# Nanobody mutations at an aminomethyltransferase interface

The target is aminomethyltransferase (glycine cleavage system T protein) from Solirubrobacterales.

Target sequence: MRAARAAGPAERLVPFVITGGGIARAGDPVVGGGEVTSGTHSPSLGVGIGMAYLPAGTARVGNRFEIDVRGRIRTAEVRTKPLYVRPEQPLA

Starting nanobody, numbered sequentially: QVQLVESGGGLVQAGGSLRLSCAASGRTIRSSTFGWFRQAPGKERDIVAAISSKGDDTYYADSVKGRFTISRDNAKNTVYLQMNSLKPEDTAVYYCNAVYRDRGKPRWPGSWGQGTQVTVSS

Modelled complex:
């Protein structure tokens, strides 16, 4: 009952970037457990970004995971907070 | 319902080779992406390699690139991991797992198998 373990967060929702090109979409599975909940291209970062549920033990910033993007395997990396949210001091 | 059974582990000297097998039953693997994972004592389970359903796309963790090769034989419903130039840090229990889409939804086995122990002595 991996996904059904209710005690504390068995999964965590994390932001990610795609390190090797491509865009994940909601519903794309994570190899080994987890699922993408949103994905888009970030013009400012030049890469795909998104949010995914991961098993809590793998949801650390900097950890890499693999997404099955419609038969293509793409490497993603866990990041902090929304990757394109404007900082308090934009562009300077 | 799909069952995955890992085999082929053992004790080997550093520099040696092993070939792991992941035999699936209960459904064909033709539409599934597979991953090999490993877990050393006290550590989280980490992905080692993955192979797309057609076998034409692969992923390898940096620590195993050039040494490990993932492959699949859909006719035998089996995925393999050829491990060459083994190092003591490759010592772990190795597991396989899969993902697929069923009616547009991702599906995967609900539990991990028992895995197969690989021990590399220096």
């Amino acid at each position: 009952m991996r996904a059904a373990r209710a005690a504390g967060p068995a999964e965590r929702l994390v932001p990610f970037v795609i390190t090797g090109g491509g865009i994940a979409r909601a519903g794309d599975p994570v190899v080994g457990g987890g699922e993408v909940t949103s994905g888009t291209h970030s013009p400012s970062l030049g890469v795909g970004i998104g949010m995914a549920y991961l098993p809590a033990g793998t949801a650390r910033v900097g950890n890499r995971f693999e997404i099955d993007v419609r038969g293509r395997i793409r490497t993603a990396e866990v990041r902090t907070k929304p990757l394109y949210v404007r900082p308090e001091q934009p562009l300077a | 319902q799909v069952q995955l059974v890992e085999s082929g582990g053992g004790l080997v000297q550093a520099g040696g080779s092993l070939r792991l097998s992941c035999a699936a039953s209960g459904r064909t693997i033709r539409s599934s992406t597979f991953g090999w994972f490993r877990q050393a004592p006290g550590k989280e389970r980490d992905i080692v390699a993955a192979i797309s359903s057609k076998g034409d796309d692969t992923y390898y963790a940096d620590s195993v690139k050039g040494r490990f090769t993932i492959s699949r034989d859909n006719a035998k419903n089996t995925v393999y991991l050829q491990m060459n130039s083994l190092k003591p840090e490759d010592t772990a229990v190795y597991y396989c797992n899969a993902v697929y889409r069923d009616r547009g939804k991702p599906r995967w086995p609900g539990s991990w198998g028992q895995g197969t122990q690989v021990t590399v002595s220096s």

All structures and binding effects described here come from computational prediction, not from experiment.

## W108Y

The first candidate replaces binder W108, a CDR3 residue with no steady target contact. The mutation is predicted to be beneficial and enters the working design. Y108 packs against target G33 and hydrogen-bonds to the backbone of target V30 and G34. Its hydroxyl probably suits this glycine-rich stretch, where the backbone is accessible.

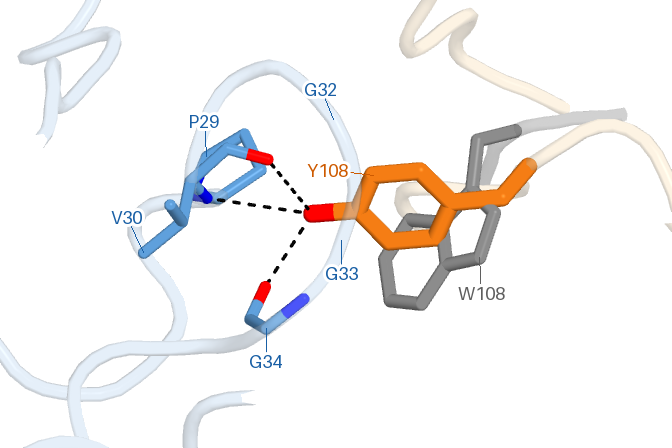
W108Y beside target V30, G33 and G34, with the old side chain gray, the new one orange and target residues blue. Only one of the repeated predictions is pictured each time, with dashes for its possible hydrogen bonds; the discussion ignores those that don't recur across predictions.

## P109V

Binder P109, also in CDR3, has no persistent contact with the target. Predicted affinity increases with valine, and the mutation is kept. V109 makes no steady contact either, but binder Y59 gains a hydrogen bond to target E66 and packing with I73, while binder R101 pairs with target D28. The benefit is probably indirect, perhaps through a less constrained loop backbone.

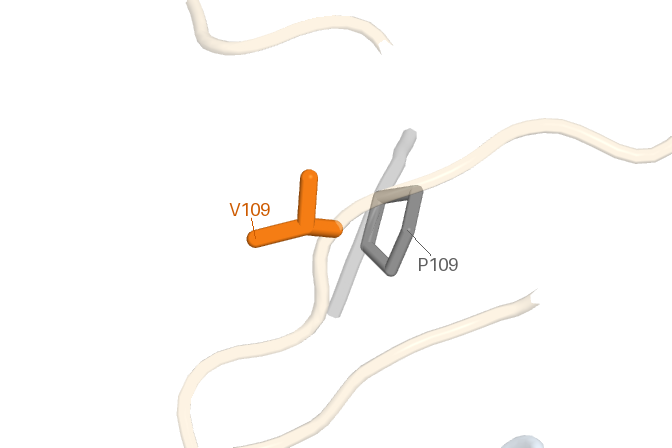
P109V, with no target residue near enough to draw.

## A50I

In CDR2, binder A50 only grazes target V31 and I73. Isoleucine is predicted to be neutral and is not adopted. I50 packs against target V31, E66 and I73, but binder I47 loses V31 and E66, so the gain and loss may cancel.

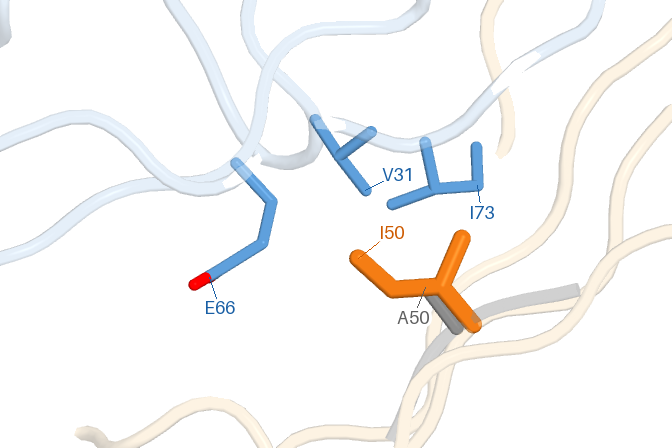
A50I with target V31, E66 and I73.

## S52L

Binder S52 in CDR2 makes only marginal contact with target G71 and I73. Leucine is predicted to impair binding severely. L52 reaches target D68, G71, R72 and I73, but the pose shifts, and CDR3 loses its packing with target P29 and its salt bridge to D28. The added bulk appears to displace the binder.

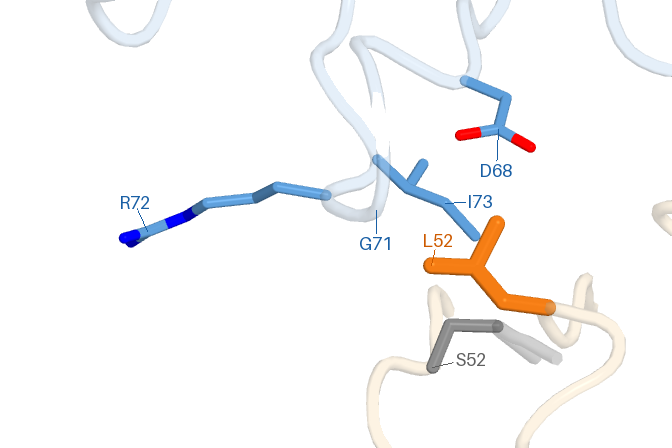
S52L with target D68, G71, R72 and I73.

## V99L

Binder V99 in CDR3 rests against target P29. With leucine, predicted affinity decreases sharply. L99 adds contacts with target V31 and D68, yet the salt bridge to target D28 disappears, as does some CDR2 packing with target R72 and I73. The longer side chain may prevent neighboring loops from seating.

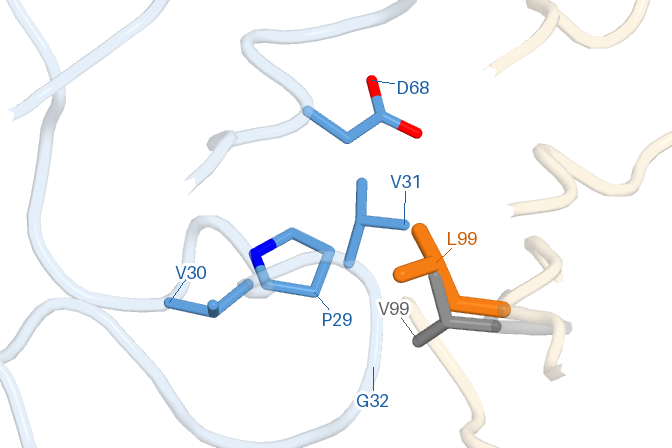
V99L with target P29, V31 and D68.

## N97S, R101Q and Y108N

This candidate changes three CDR3 residues. N97 skims target G32, R101 pairs with target D28 and packs on P29, and Y108 contacts target V30 and G32 through G34. The combination is computed to be strongly unfavorable, and no reliable pose emerges. Removing a charge and an aromatic ring together may be costly, but the individual effects cannot be separated.

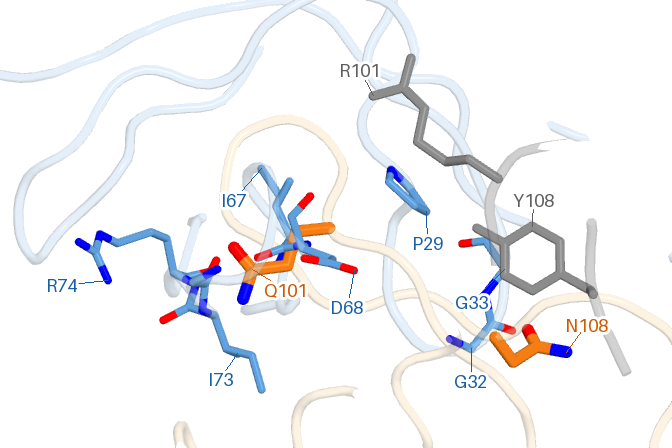
R101Q and Y108N overlaid on the earlier pose, near target P29, G32 and G33.

## D57N, Y59L and R101K

In CDR2, D57 touches target R72 and hydrogen-bonds to the I73 backbone, while Y59 hydrogen-bonds to target E66 and packs on E66 and I73. Binder R101 pairs with target D28. Predicted binding is reduced for this candidate. In a shifted pose, N57 keeps its contacts, L59 retains only packing, and K101 disengages. Losing a negative charge near target arginines may contribute, although no mutation is isolated.

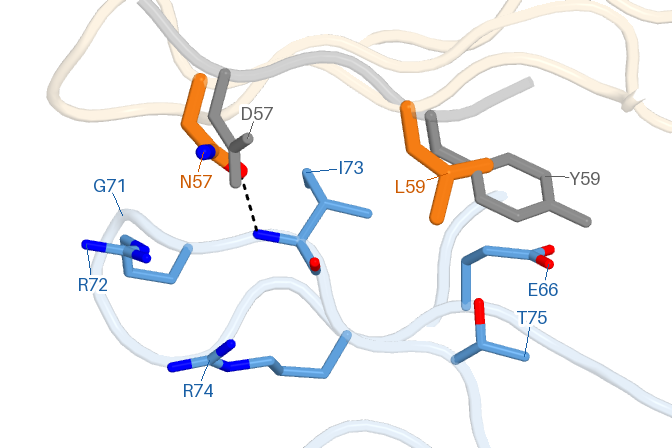
D57N and Y59L with target E66, R72 and I73.

## S52P, N97L and R101K

Binder S52 lies at the edge of target G71 and I73, binder N97 grazes target G32, and binder R101 contacts target D28 and P29. Together, the mutations are predicted to be deleterious. P52 packs on target G71 and I73, L97 on target V31 and G32, and K101 pairs with target E35. The accompanying shift may explain the result: binder D57 loses its backbone hydrogen bond, and framework residues F37 and I47 lose packing.

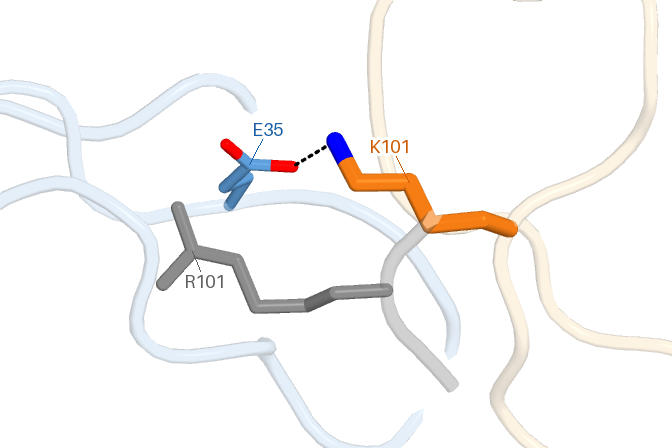
R101K with target E35, with the old binder overlaid on the new pose.

## S52M

Methionine replaces binder S52, which lightly touches target G71 and I73. Predicted binding is greatly reduced. M52 packs against target D68, G71 and I73, but the binder moves and CDR3 again loses contacts with target D28 and P29. Even a flexible side chain of this size seems to fit poorly.

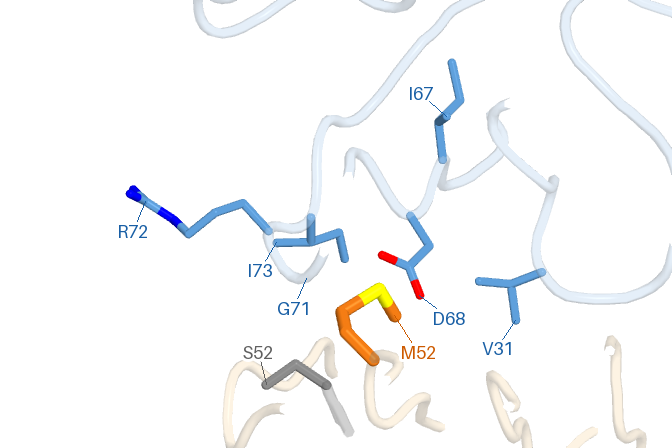
S52M with target D68, G71 and I73.

## P106G

Binder P106 in CDR3 packs against target P29 and E35. Glycine leaves predicted binding essentially unchanged and is not retained. G106 has no steady contact, and in a shifted pose binder R101 and Y108 lose target D28 and V30, respectively. New contacts from binder A50 to target V31 and binder S52 to target G71 may compensate.

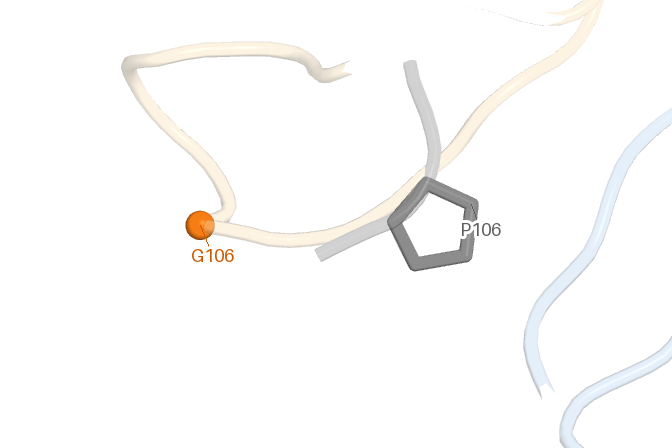
P106G, with the old binder overlaid on the new pose and no target residue within drawing range.

## D57E, R101G and Y108Q

Binder D57 contacts target R72 and the I73 backbone, binder R101 engages target D28 and P29, and binder Y108 lies along target V30 and G32 through G34. The combination is predicted to improve binding, and all three mutations enter the working design.

The pose shifts. E57 keeps the backbone hydrogen bond and forms salt bridges with target R72 and R74, while G101 and Q108 make no steady contact. Binder T33 gains packing with target G71 and I73, and binder Y59 loses its hydrogen bond to target E66. Glutamate's longer reach plausibly suits the arginine pair, but the gain belongs to the three mutations jointly. The earlier contacts at binder positions 101 and 108 are dispensable in this pose.

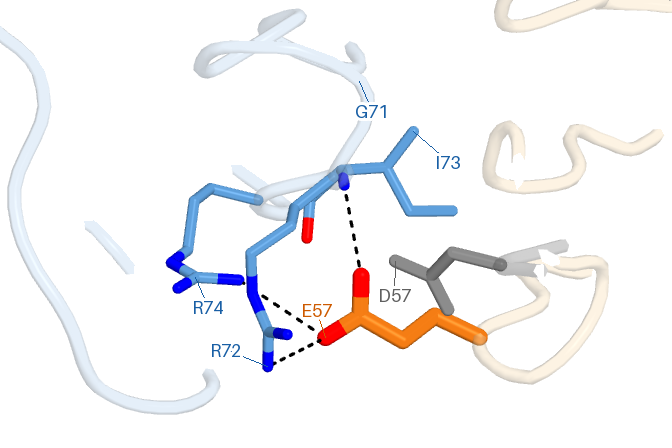
D57E with target R72, I73 and R74.

## Y59N

Binder Y59 now packs against target R64, E66 and T75. Asparagine is predicted to be neutral, so the working design keeps tyrosine. N59 touches and hydrogen-bonds to target E66 and T75. These polar contacts may offset both the lost ring and a new approach of like charges, binder K65 and target R64.

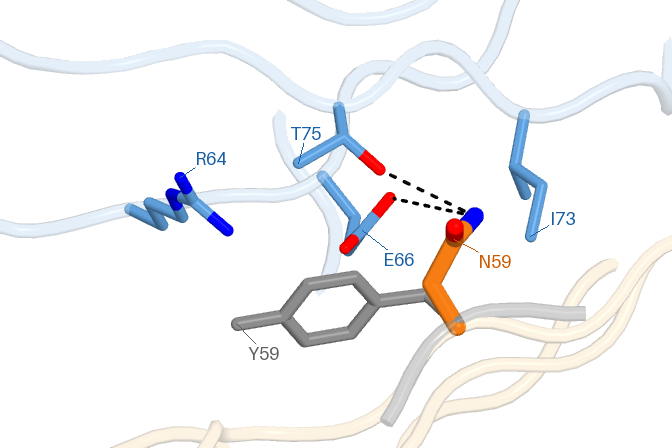
Y59N with target R64, E66 and T75.

## G35Y, N97V and V109M

Binder G35 in CDR1 just reaches target V31. In CDR3, N97 packs on target G32, and V109 now packs on target G32 and G33. Predicted affinity decreases steeply, and the candidate cannot be placed with confidence. Extra bulk may crowd this target loop, though no single mutation can be blamed.

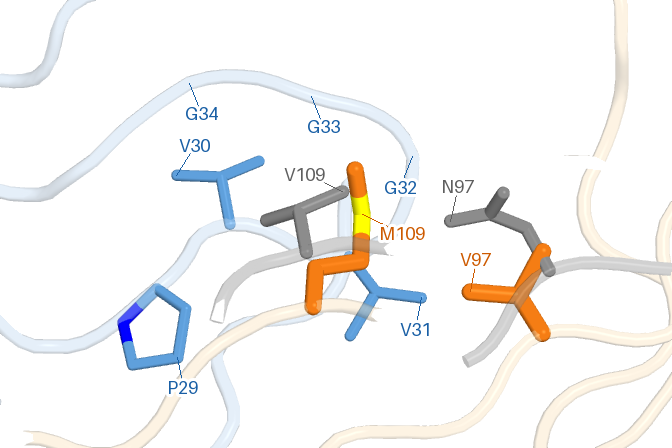
V109M and N97V near target V31, G32 and G33.

## R107L

In the current pose, binder R107 in CDR3 forms a salt bridge with target D68 and packs on P29, D68 and R70. Leucine is predicted to be highly deleterious, leaving the binding mode uncertain. A shorter, uncharged side chain cannot pair with the aspartate, which suggests that this interaction anchors CDR3.

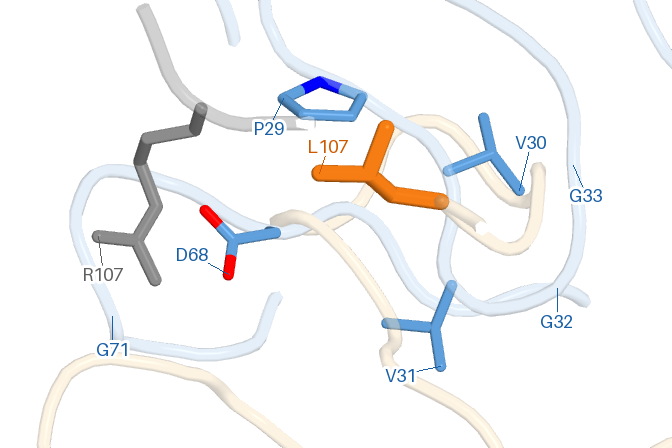
R107L overlaid on the earlier pose, near target P29 and D68.

## S52I

Binder S52 now brushes target G71, R72 and I73. Isoleucine is computed to be very unfavorable and yields no dependable pose. The result is consistent with limited room at this position, as inferred for leucine and methionine.

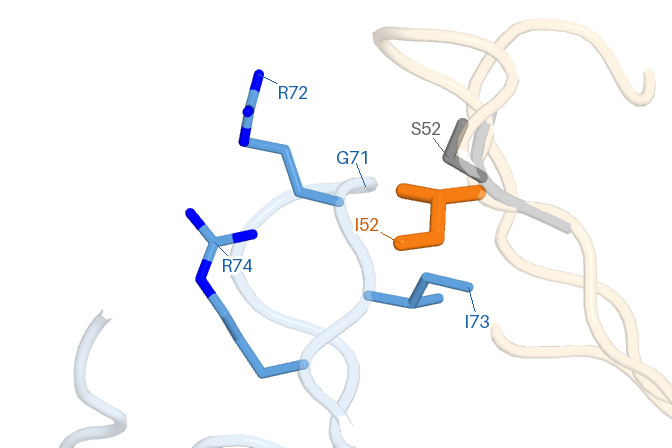
S52I overlaid on the earlier pose, beside target G71, R72 and I73.

## S52Y, S53G and Y59F

This candidate alters three CDR2 residues. S52 skirts target G71 through I73, S53 hydrogen-bonds to the backbone of target G71, and Y59 packs on target R64, E66 and T75. Predicted binding is sharply reduced, with no well-defined pose. Bulk at binder position 52 fits the earlier pattern, but losing the hydroxyls of S53 and Y59 may also matter.

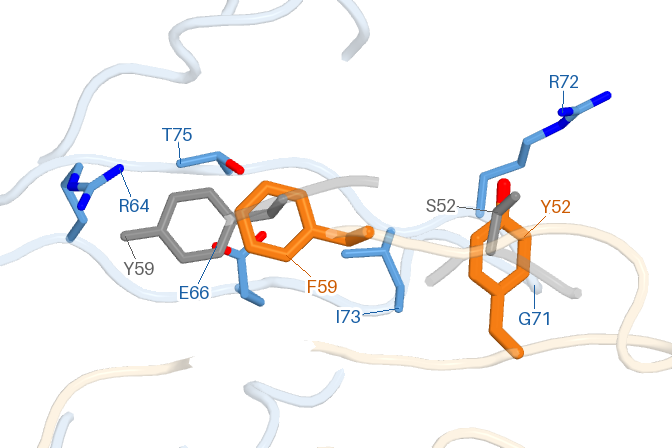
Y59F and S52Y with target R64, E66, G71, I73 and T75.

## N97Y

Binder N97 packs against target G32. Tyrosine is predicted to impair binding substantially. Y97 touches target V31 and G32 and hydrogen-bonds to the G33 backbone, but binder R107 loses packing with target P29 and D68, and binder T33 with target G71. The ring seems to gain local contacts at the expense of more useful ones.

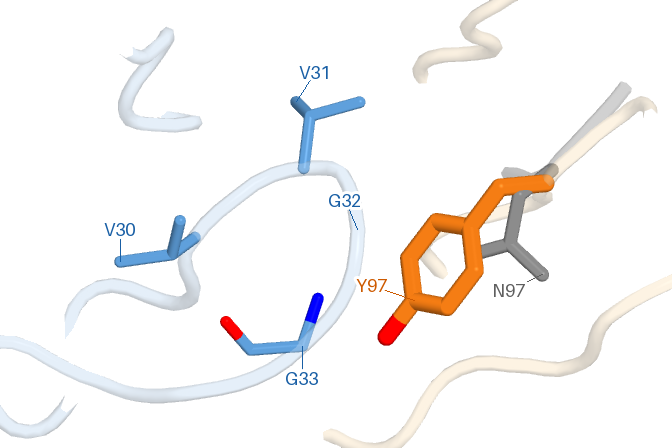
N97Y with target V31, G32 and G33.

## E57K

Binder E57 forms salt bridges with target R72 and R74 and hydrogen-bonds to the I73 backbone. On mutation to lysine, predicted affinity decreases markedly and the pose becomes uncertain. Reversing the charge probably turns attraction to both arginines into repulsion.

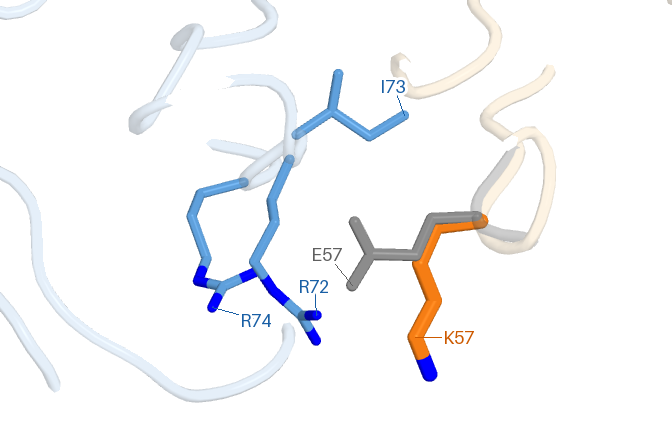
E57K overlaid on the earlier pose, beside target R72, I73 and R74.

## A50G, S52R and S53T

Binder A50 now packs on target E66, binder S52 borders target G71 through I73, and binder S53 hydrogen-bonds to target G71. This candidate is predicted to be strongly deleterious, and no convincing pose is found. R52 would bring bulk and positive charge near target R72, but its effect cannot be separated from the others.

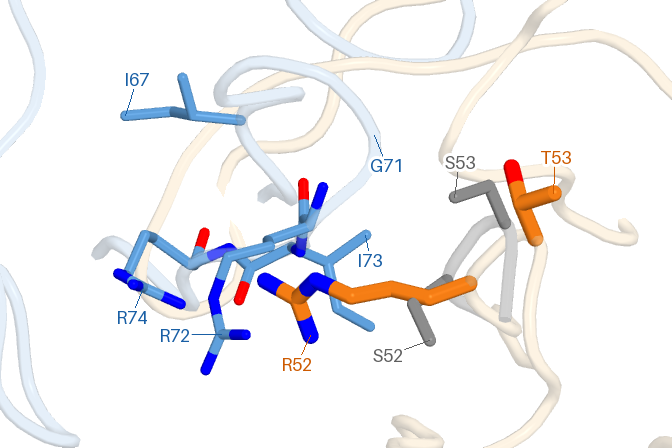
S52R and S53T overlaid on the earlier pose, near target G71, R72 and I73.

## Final design and target preferences

The best design overall is the D57E, R101G and Y108Q candidate, which also carries P109V. Its predicted binding is greatly improved over the start, and its interface is modelled with confidence.

Final sequence: QVQLVESGGGLVQAGGSLRLSCAASGRTIRSSTFGWFRQAPGKERDIVAAISSKGDETYYADSVKGRFTISRDNAKNTVYLQMNSLKPEDTAVYYCNAVYGDRGKPRQVGSWGQGTQVTVSS

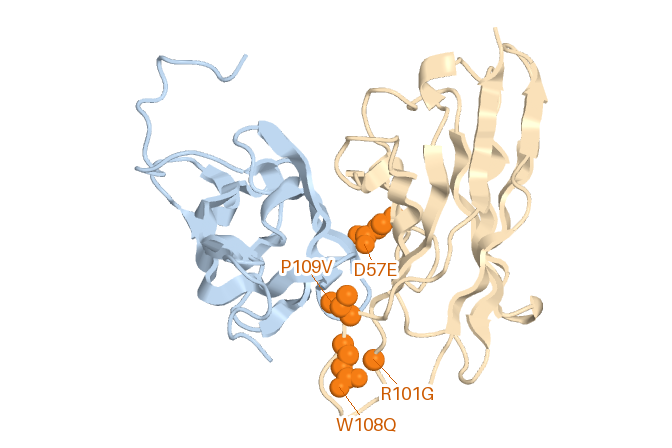
The final complex, with the target pale blue, the binder pale orange and side chains that differ from the start as orange spheres.

The predictions favor two charged anchors on the binder: an acidic residue at 57, here glutamate, facing target R72 and R74, and arginine at 107 facing target D68. Small polar binder residues support them, with T33 hydrogen-bonding to target D68 and S53 to the backbone of target G71.

Target P29 and V31 through G33 are covered by binder N97, V99 and V109, together with framework F37 and W112. The modelled preference at 97 and 99 is for compact side chains. Binder position 59 accepts tyrosine or asparagine against target E66 and T75, while 101 and 108 need no direct contact in the final pose.

The predictions argue against enlarging binder S52, N97 or V99, placing a positive charge at 57, or replacing R107 with a hydrophobic residue. Against this target, bulk that adds local contacts often costs others across the interface.